# Recognition of 3-oxoadipate enol-lactonase by a helical minibinder

The surface of 3-oxoadipate enol-lactonase covered by this binder is formed mainly by two helices and their neighbouring loops. It is rich in alanine, threonine and proline, which offer small nonpolar groups for a partner to rest against, and it includes a few charged side chains.

Target sequence: MILNHRFDGPPDAPVVVLGPSLGTTLGLWEPQLPALTAAWRVLRYDLPGHGGSPAASGLTRDLTVDDLAGAVLALLDRHGVQAAAYAGVSLGGAVGTALALRAPDRIASLILCCTSARFGTAESWRERAALVRAEGTKPLAEATRGRWFTPGFPDAERYLDMLRGVDPEGYAACCDALAVFDVRDRLGEIRAPALVIAGADDPATPPSHAEVLAGGIPEAALLVVPGAAHLATAERPDVATAAITKHLTIRWRTA

Starting minibinder, 94 residues: SEEEIKEEIIKRLGEILETSDKKEKKKLIKELAEYIKKNLTEEEADKLFIKMLLNPKLRKIIRKFIFNKVKLGNKKSMLEVLKEFLKIAEKAYK

Structure prediction before any mutation:
Amino acid sequence: MILNHRFDGPPDAPVVVLGPSLGTTLGLWEPQLPALTAAWRVLRYDLPGHGGSPAASGLTRDLTVDDLAGAVLALLDRHGVQAAAYAGVSLGGAVGTALALRAPDRIASLILCCTSARFGTAESWRERAALVRAEGTKPLAEATRGRWFTPGFPDAERYLDMLRGVDPEGYAACCDALAVFDVRDRLGEIRAPALVIAGADDPATPPSHAEVLAGGIPEAALLVVPGAAHLATAERPDVATAAITKHLTIRWRTA
Amino acid sequence: SEEEIKEEIIKRLGEILETSDKKEKKKLIKELAEYIKKNLTEEEADKLFIKMLLNPKLRKIIRKFIFNKVKLGNKKSMLEVLKEFLKIAEKAYK
């Protein structure tokens, strides 16, 4: 599996990988790019069937978050990147914890935004996968708007257009991956220094989930962002960008 | 005046980079280090670093600093990062 991706920033700088949320493209991270590309080589990727990544045609129905972590490692290997920092939102955050567990020597710094060690119930994810397989992603827009943003966020349609463009099998395969993801008992194995970011108003992965991550990961800090829901990096980009750049600068484990 | 403090620090960093005399550069760095210590909190240091990242004149040296920092390991605070950055700025014209 070769995911669509792009590099931005100086080609000889240390690499930061940015993982997107379910239903979004690598464009989710645009607000962070000016600061990050000033000093880091930024690698953004698209989830299967999202943005420019191939549709889920031929994917097994047994896609896991670990399979997605493997695809990210393959991108790092393809481009000769031995170690990188990783920041991810929601499903992209789950990929980050999986990377840090599977390949600890490859992840020098970890940033976990609006994410969890365990997402809801397997049944609820399989129900969403079935709905999307039957009807596509467009019927999800109103419920997703309410999860992604507080009522006052003015640019929600820009991000909902990303959702509407997702291939139904790609979205559903990612739901299946989330249905079985649970690393609550393994957080103590993460060696990377971590920053956990939560939206104060996030109904999907509320701050209590971020507290589990920050409490379980040995070297972790927690930031709860006022006035933000599930896409906090887009809703409060000033707060998120400052915290991310600080963490990347002061908390970067070397081999 | 938080903004004025950040602008003054960026101005002095620029002067340090343009100074070729080693004795004068070392004096300017010492004076700037004292100014930062006296006037800048940790939160203000965080915001200053973003402003430095976006400054075109400082960008080349910040990129070099970030590359060297990866090799040197973790730091404890943004004020410590600024202190290390001043050491690199002292050497920047060579």
């Amino acid at each position: 599996m070769i995911l669509n991706h792009r590099f931005d920033g100086p080609p000889d700088a240390p690499v930061v990988v940015l993982g997107p949320s379910l239903g979004t493209t690598l464009g989710l991270w645009e607000p962070q790019l000016p600061a990050l590309t000033a000093a880091w080589r930024v690698l953004r990727y698209d989830l299967p069937g999202h943005g420019g990544s191939p549709a889920a045609s031929g994917l097994t129905r047994d896609l896991t978050v670990d399979d997605l972590a493997g695809a990210v490692l393959a991108l790092l290997d393809r481009h000769g990147v031995q170690a990188a920092a990783y920041a991810g939102v929601s499903l992209g955050g789950a990929v980050g914890t999986a990377l840090a567990l599977r390949a600890p020597d490859r992840i020098a710094s970890l940033i976990l935004c609006c994410t969890s060690a365990r997402f809801g119930t397997a049944e609820s994810w399989r129900e969403r996968a079935a709905l999307v397989r039957a009807e596509g992603t467009k019927p999800l827009a109103e419920a997703t708007r309410g999860r992604w943003f507080t009522p006052g966020f003015p640019d929600a349609e820009r991000y909902l257009d990303m959702l509407r463009g997702v291939d139904p099998e790609g979205y559903a395969a990612c739901c299946d991956a989330l249905a079985v993801f649970d690393v609550r008992d393994r957080l103590g194995e993460i060696r990377a220094p971590a920053l956990v970011i939560a939206g104060a108003d996030d109904p999907a992965t509320p701050p209590s989930h971020a507290e589990v991550l920050a409490g379980g990961i040995p070297e972790a800090a927690l930031l709860v962002v006022p006035g933000a829901a599930h896409l906090a990096t887009a809703e409060r980009p000033d707060v998120a960008t400052a915290a991310i750049t600080k963490h990347l600068t002061i908390r970067w484990r070397t081999a | 005046s938080e903004e004025e403090i950040k602008e003054e620090i960026i101005k002095r960093l620029g002067e340090i980079l343009e100074t070729s005399d080693k004795k004068e550069k070392k004096k300017l760095i010492k004076e700037l280090a004292e100014y930062i210590k006296k006037n800048l909190t940790e939160e203000e240091a965080d915001k200053l670093f973003i402003k430095m990242l976006l400054n075109p004149k400082l960008r080349k040296i910040i990129r070099k600093f970030i590359f060297n920092k990866v090799k040197l390991g973790n730091k404890k605070s943004m004020l410590e990062v600024l202190k290390e950055f001043l050491k690199i700025a002292e050497k920047a014209y060579k």

At the outset, the binder's third helix lays Phe49, Ile50, Leu53 and Leu54 across the two target helices, while its Asp46 forms a salt bridge with target Lys246. Binder Arg63, in the fourth helix, reaches target Pro10 and Ala39. The next loop hydrogen-bonds through the backbone of Lys75 to target Ile250, and the fifth helix brings Met78 and Val81 against target Thr249.

All structures and outcomes here come from computation, and none from experiment. Each candidate is made from, and compared with, the best design so far, called the template.

## 1. Lys69Met

Lys69Met, in the binder's fourth helix, ranks better than the starting design. The lysine has no lasting contact with the target, and the methionine only grazes target Thr249. More changes along the third helix, where Ile50, Leu53 and Leu54 gain target Thr241, Trp40 and Ala35, respectively, although binder Met78 loses Thr249. Removing a charge from the interface margin may let the binder settle more closely. This candidate becomes the template.

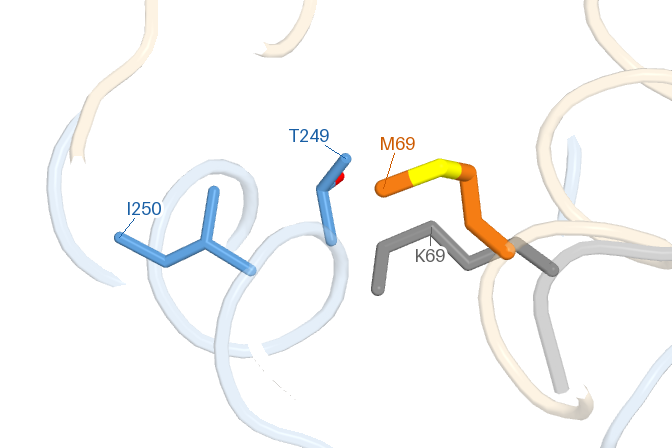
Lys69Met beside target Thr249 and Ile250, with the old side chain in gray, the new one in orange and target residues in blue. The close-ups each come from a single predicted structure, whose polar contacts are dashed; a bond that most other predictions lack is treated as absent in the text.

## 2. Asp46Ser

With Asp46Ser, in the third helix, the ranking is essentially unchanged. Serine is too short and uncharged to replace the aspartate's salt bridge with target Lys246. However, binder Glu42 now pairs with that lysine, which probably compensates. The template keeps Asp46.

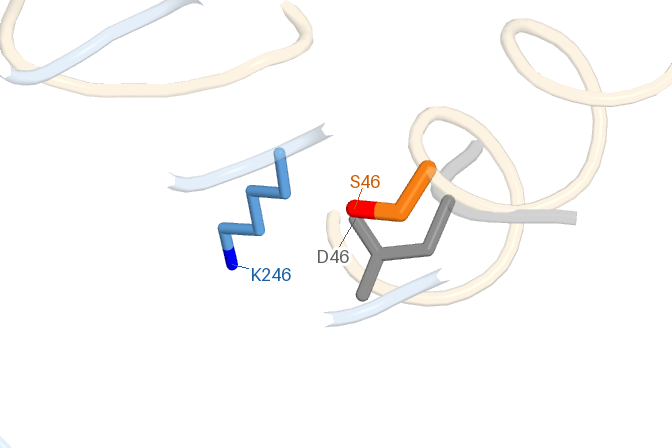
Asp46Ser and target Lys246.

## 3. Leu54Ser, Val70Arg and Lys71Tyr

Combining Leu54Ser, Val70Arg and Lys71Tyr gives a candidate expected to be a far weaker binder. Leu54 covers target Pro34 and Ala35, which the small, polar serine leaves behind. In the fourth helix, Arg70 retains the valine's contacts with target Pro14 and Trp252, and Tyr71, like the lysine, only skims target Thr254. Lost nonpolar contact at position 54 is a plausible cause, but the three effects cannot be separated. None of the mutations is kept.

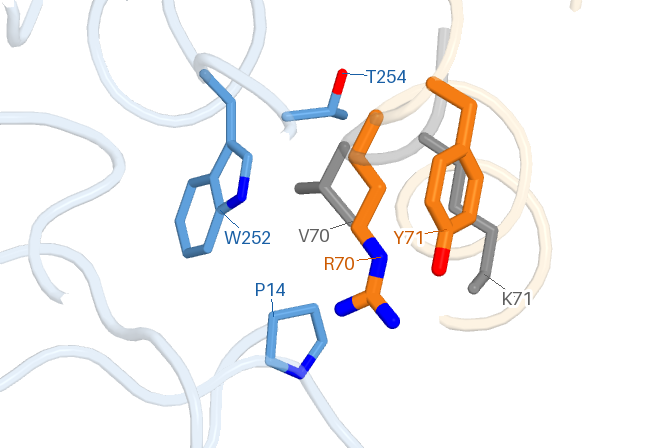
Val70Arg and Lys71Tyr with target Pro14, Trp252 and Thr254.

## 4. Val81Leu

Val81Leu, in the fifth helix, ranks worse. Valine rests on target Thr249, whereas the longer leucine meets Ile250 instead. In the adjacent binder loop, Asn74 loses its contact with target Arg251 and its hydrogen bonds to Glu219 and the Trp252 backbone. The extra bulk appears to displace this loop, at a cost that a new salt bridge from binder Lys75 to target Glu219 does not repay. Val81 stays.

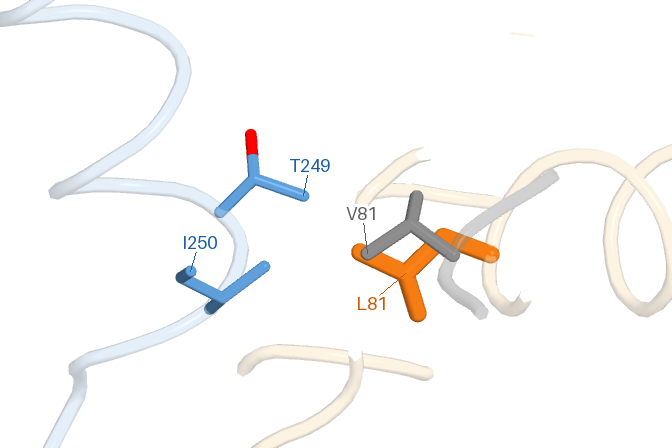
Val81Leu beside target Thr249 and Ile250.

## 5. Lys75Asp

The loop mutation Lys75Asp is predicted to weaken binding greatly. The backbone hydrogen bond from position 75 to target Ile250 disappears, as do the hydrogen bonds of binder Asn74 and the contact of Val81 with target Thr249. Aspartate has the same backbone groups as lysine, so the effect is presumably indirect: it may alter the loop's shape or be repelled by target Glu219. The template is unchanged.

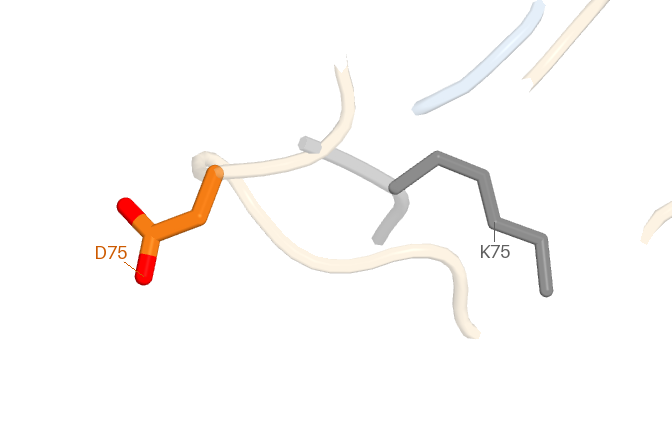
Lys75Asp, with the old binder laid onto the new pose and no target residue near enough to be drawn.

## 6. Leu53Glu, Lys71Arg and Asn74Met

Together, Leu53Glu, Lys71Arg and Asn74Met rank far worse, and the binder can no longer be placed reliably on the target. In the template, Leu53 nestles among target Ala38, Trp40 and Thr245, an unpromising place for a carboxylate. Methionine cannot reproduce the side-chain hydrogen bonding of Asn74, while position 71 has little contact to lose. Either of the first two changes of chemistry could be responsible, and the candidate is set aside.

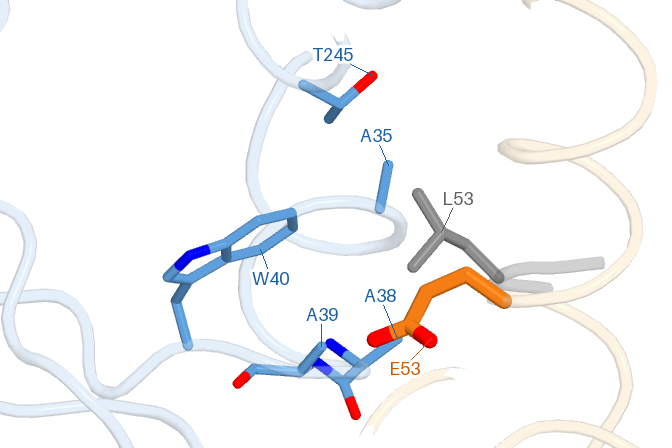
Leu53Glu, laid onto the earlier design's pose, among target Ala35, Ala38, Ala39, Trp40 and Thr245.

## 7. Leu53Arg

Leu53Arg on its own is expected to give a much weaker binder. No dependable binding arrangement emerges, so the arginine's contacts are unknown. The leucine's partners, target Ala38, Trp40 and Thr245, offer no counter-charge, and a long, charged side chain would probably give up water there with little in return. Leu53 is retained.

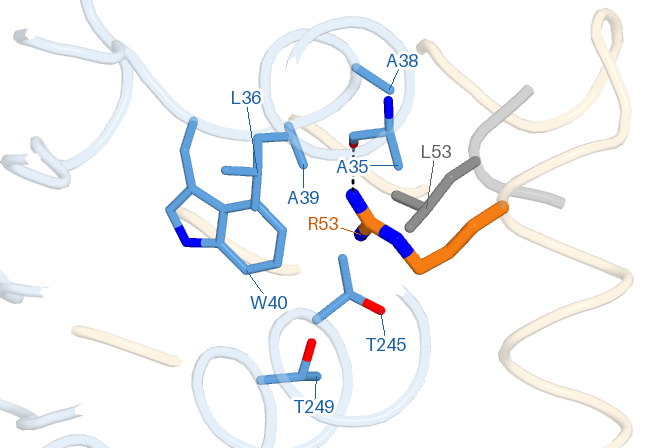
Leu53Arg amid target Ala35, Ala38, Trp40, Thr245 and Thr249.

## 8. Phe49Trp

Phe49Trp, in the third helix, ranks better. Both aromatic rings lie against target Thr249, but tryptophan also hydrogen-bonds to it. An indole ring carries an NH group that phenylalanine lacks, so it probably suits a threonine, which is partly polar and partly nonpolar. Elsewhere, binder Met78 regains Thr249, Ile66 trades it for target Pro14, and Arg63 gains a hydrogen bond to the backbone of target Thr37. Trp49 joins Met69 in the template.

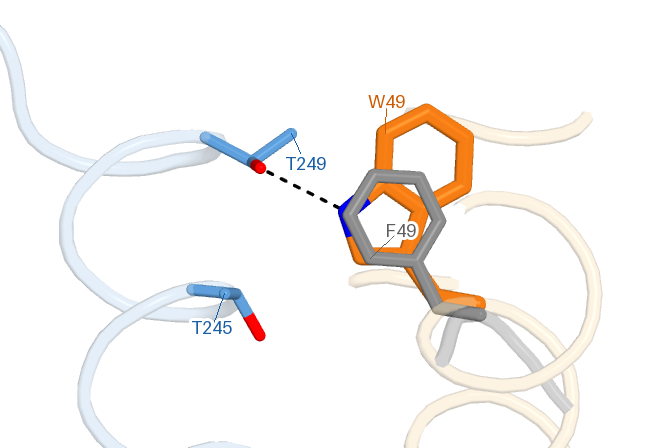
Phe49Trp with target Thr245 and Thr249.

## 9. Leu53Tyr, Lys75Gln and Ser77Trp

The candidate carrying Leu53Tyr, Lys75Gln and Ser77Trp ranks far worse, and its position on the target is uncertain. Tyrosine may be too large for the leucine's place beside target Trp40. The other mutations alter the loop at target Ile250, which Lys75 holds and Ser77 only brushes. With two regions disturbed, no single mutation can be blamed, and all are discarded.

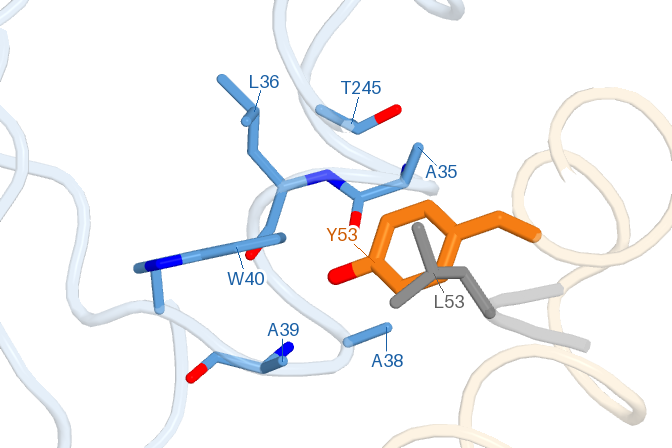
Leu53Tyr, laid onto the earlier design's pose, near target Ala35, Ala38, Trp40 and Thr245.

## 10. Trp49Leu, Leu53Ile and Ile66Phe

A much weaker binder is expected from Trp49Leu, Leu53Ile and Ile66Phe together, and no trustworthy complex is obtained. Leucine cannot make the tryptophan's hydrogen bond to target Thr249, and isoleucine branches closer to the backbone than Leu53 does. Phenylalanine adds bulk where Ile66 meets target Pro14, Ala39 and Trp40. All three replacements are hydrophobic, which suggests that shape matters too, although their individual effects are unresolved. The template stands.

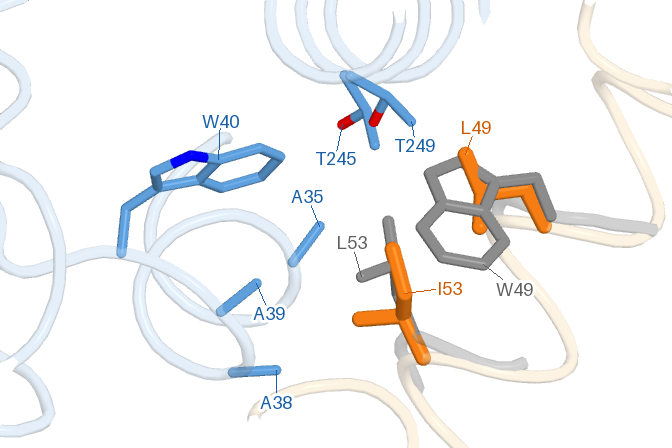
Leu53Ile and Trp49Leu facing target Ala38, Trp40, Thr245 and Thr249.

## 11. Met69Gln

Met69Gln ranks about level with the template. Glutamine replaces the methionine's faint contact with a hydrogen bond to the backbone of target Thr249, for no clear gain. Since these two neutral residues fare alike, the earlier improvement may owe more to removing lysine than to adding methionine. Met69 remains.

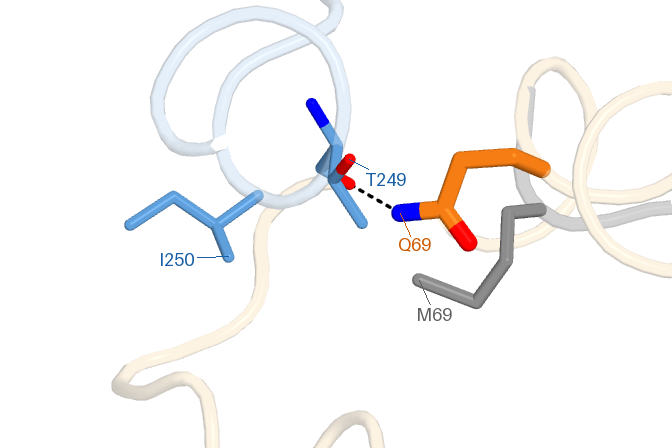
Met69Gln beside target Thr249 and Ile250.

## 12. Arg63Val

Predicted binding is weaker with Arg63Val, in the fourth helix. Valine still touches target Pro10, but it cannot make the arginine's hydrogen bonds to the backbone of target Thr37 and Ala38. Carbonyl groups near the end of a helix are good partners for arginine, and their loss likely outweighs a new contact between binder Phe67 and target Pro14. Arg63 is kept.

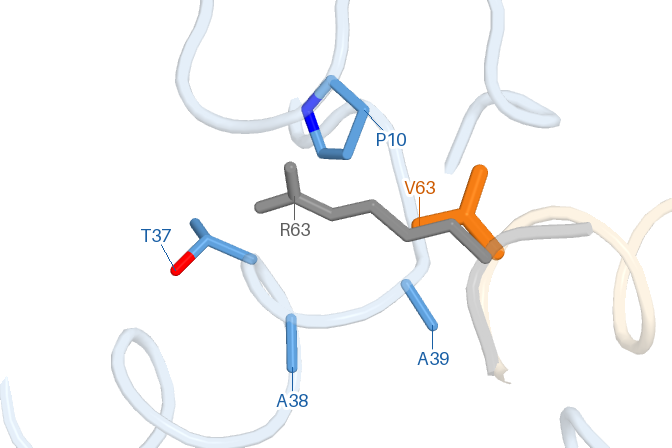
Arg63Val with target Pro10, Thr37, Ala38 and Ala39.

## 13. Met78Phe

Met78Phe, in the fifth helix, ranks far worse. Methionine spans target Lys246 and Thr249, whereas phenylalanine keeps only Thr249. A flexible chain may follow this surface better than a rigid ring, although the lost contact alone hardly explains so large a drop. The mutation is not adopted.

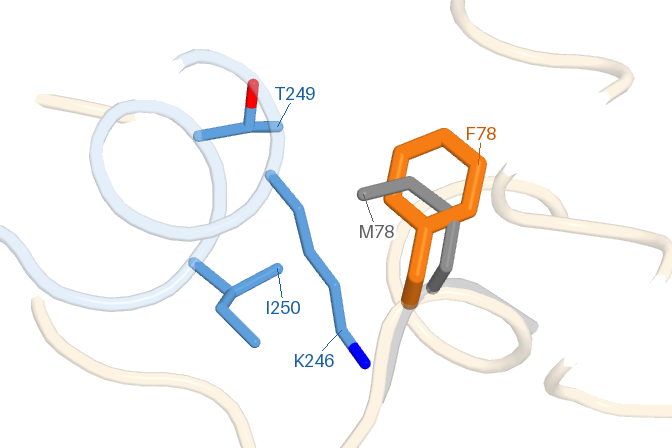
Met78Phe near target Lys246, Thr249 and Ile250.

## 14. Met78Trp

Met78Trp is expected to be a far weaker binder than the template. Tryptophan touches target Thr249 and Ile250 but, like phenylalanine, gives up Lys246. Binder Arg63 also loses its hydrogen bond to target Thr37. The two aromatic substitutions together suggest that a slender, adaptable side chain fits here best, and Met78 stays.

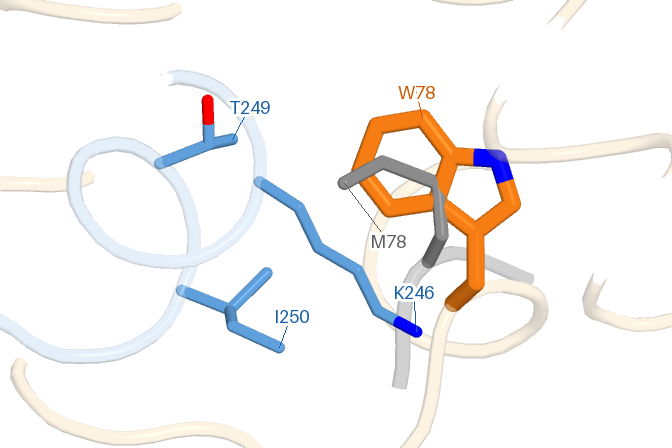
Met78Trp near target Lys246, Thr249 and Ile250.

## 15. Leu53Lys

With Leu53Lys, the candidate ranks far worse and has no well-defined seat on the target. Lysine is slimmer than arginine, yet it too would bring a charge among target Ala38, Trp40 and Thr245. This supports the inference that the site suits a compact, nonpolar side chain. The template keeps its leucine.

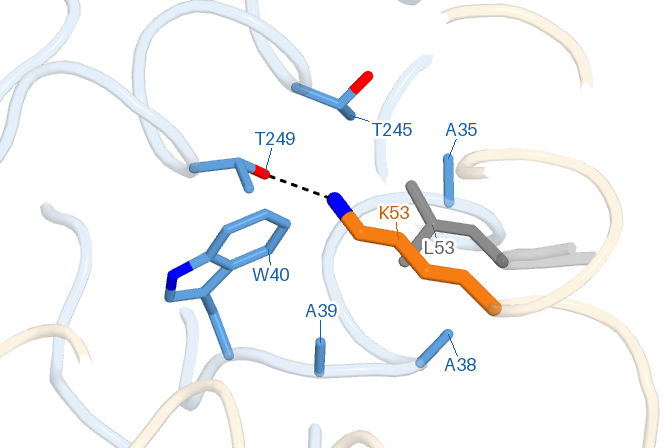
Leu53Lys amid target Ala38, Ala39, Trp40, Thr245 and Thr249.

## 16. Ile50Val, Arg59Lys and Phe67Lys

The combination of Ile50Val, Arg59Lys and Phe67Lys ranks better. Ile50 rests on target Thr245, while the smaller valine meets Thr241 and Ala242, and binder Trp49 now reaches Thr245. Position 59 remains in only glancing contact with target Ala38. Phe67 skims target Asp12 and Pro14, whereas Lys67 forms a salt bridge with Asp12. Binder Arg63 loses its hydrogen bond to target Thr37. The new charge pair and the repacking may both help, but neither is tested alone. All three mutations are carried forward.

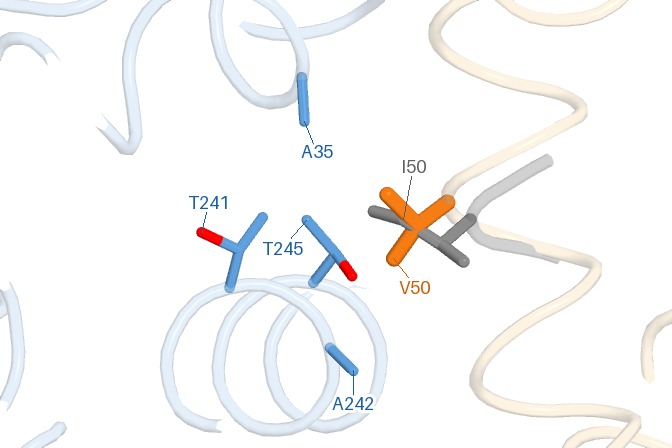
Ile50Val with target Ala35, Thr241, Ala242 and Thr245.

## The resulting design

Candidate 16 is the best design overall, carrying Phe49Trp, Ile50Val, Arg59Lys, Phe67Lys and Lys69Met. It ranks far better than the starting design, and its interface is predicted with confidence.

Final sequence: SEEEIKEEIIKRLGEILETSDKKEKKKLIKELAEYIKKNLTEEEADKLWVKMLLNPKLKKIIRKFIKNMVKLGNKKSMLEVLKEFLKIAEKAYK

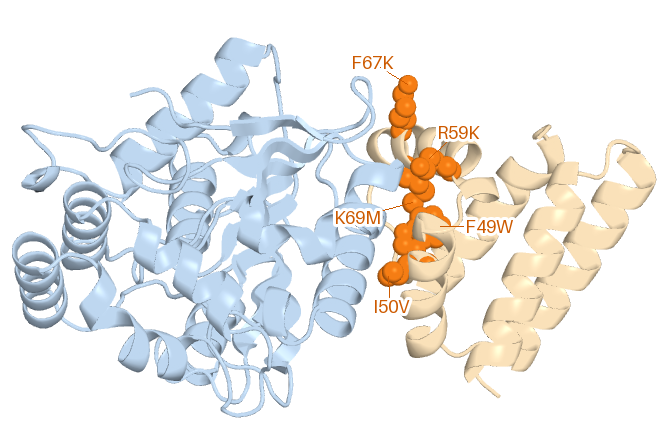
The final complex, with the target in pale blue, the binder in pale orange and side chains that differ from the start as orange spheres.

## What this target wants from a binder

The predictions favor a closely fitted nonpolar centre. Binder Leu53 sits against target Ala38, Trp40 and Thr245, flanked by Val50 and Leu54, while Ile66 and Val70 cover target Pro14 and its neighbours. Around target Thr249, they favor a hydrogen-bonding aromatic residue, Trp49, together with flexible Met78 and small Val81.

At the margins, the favored arrangement has binder Arg63 bonding to the target backbone at Ala38, and the loop bearing Asn74 and Lys75 holding the backbone at Trp252 and Ile250. A lysine at binder position 67 complements target Asp12, though its separate contribution is unknown. Position 69 accepts either methionine or glutamine, and Asp46 appears dispensable when another acidic residue can reach target Lys246.

The predictions disfavor a positive charge at binder position 53, aromatic rings at 78, leucine at 81, aspartate at 75 and valine at 63. On this surface, they favor side chains matched in shape and polarity over added bulk.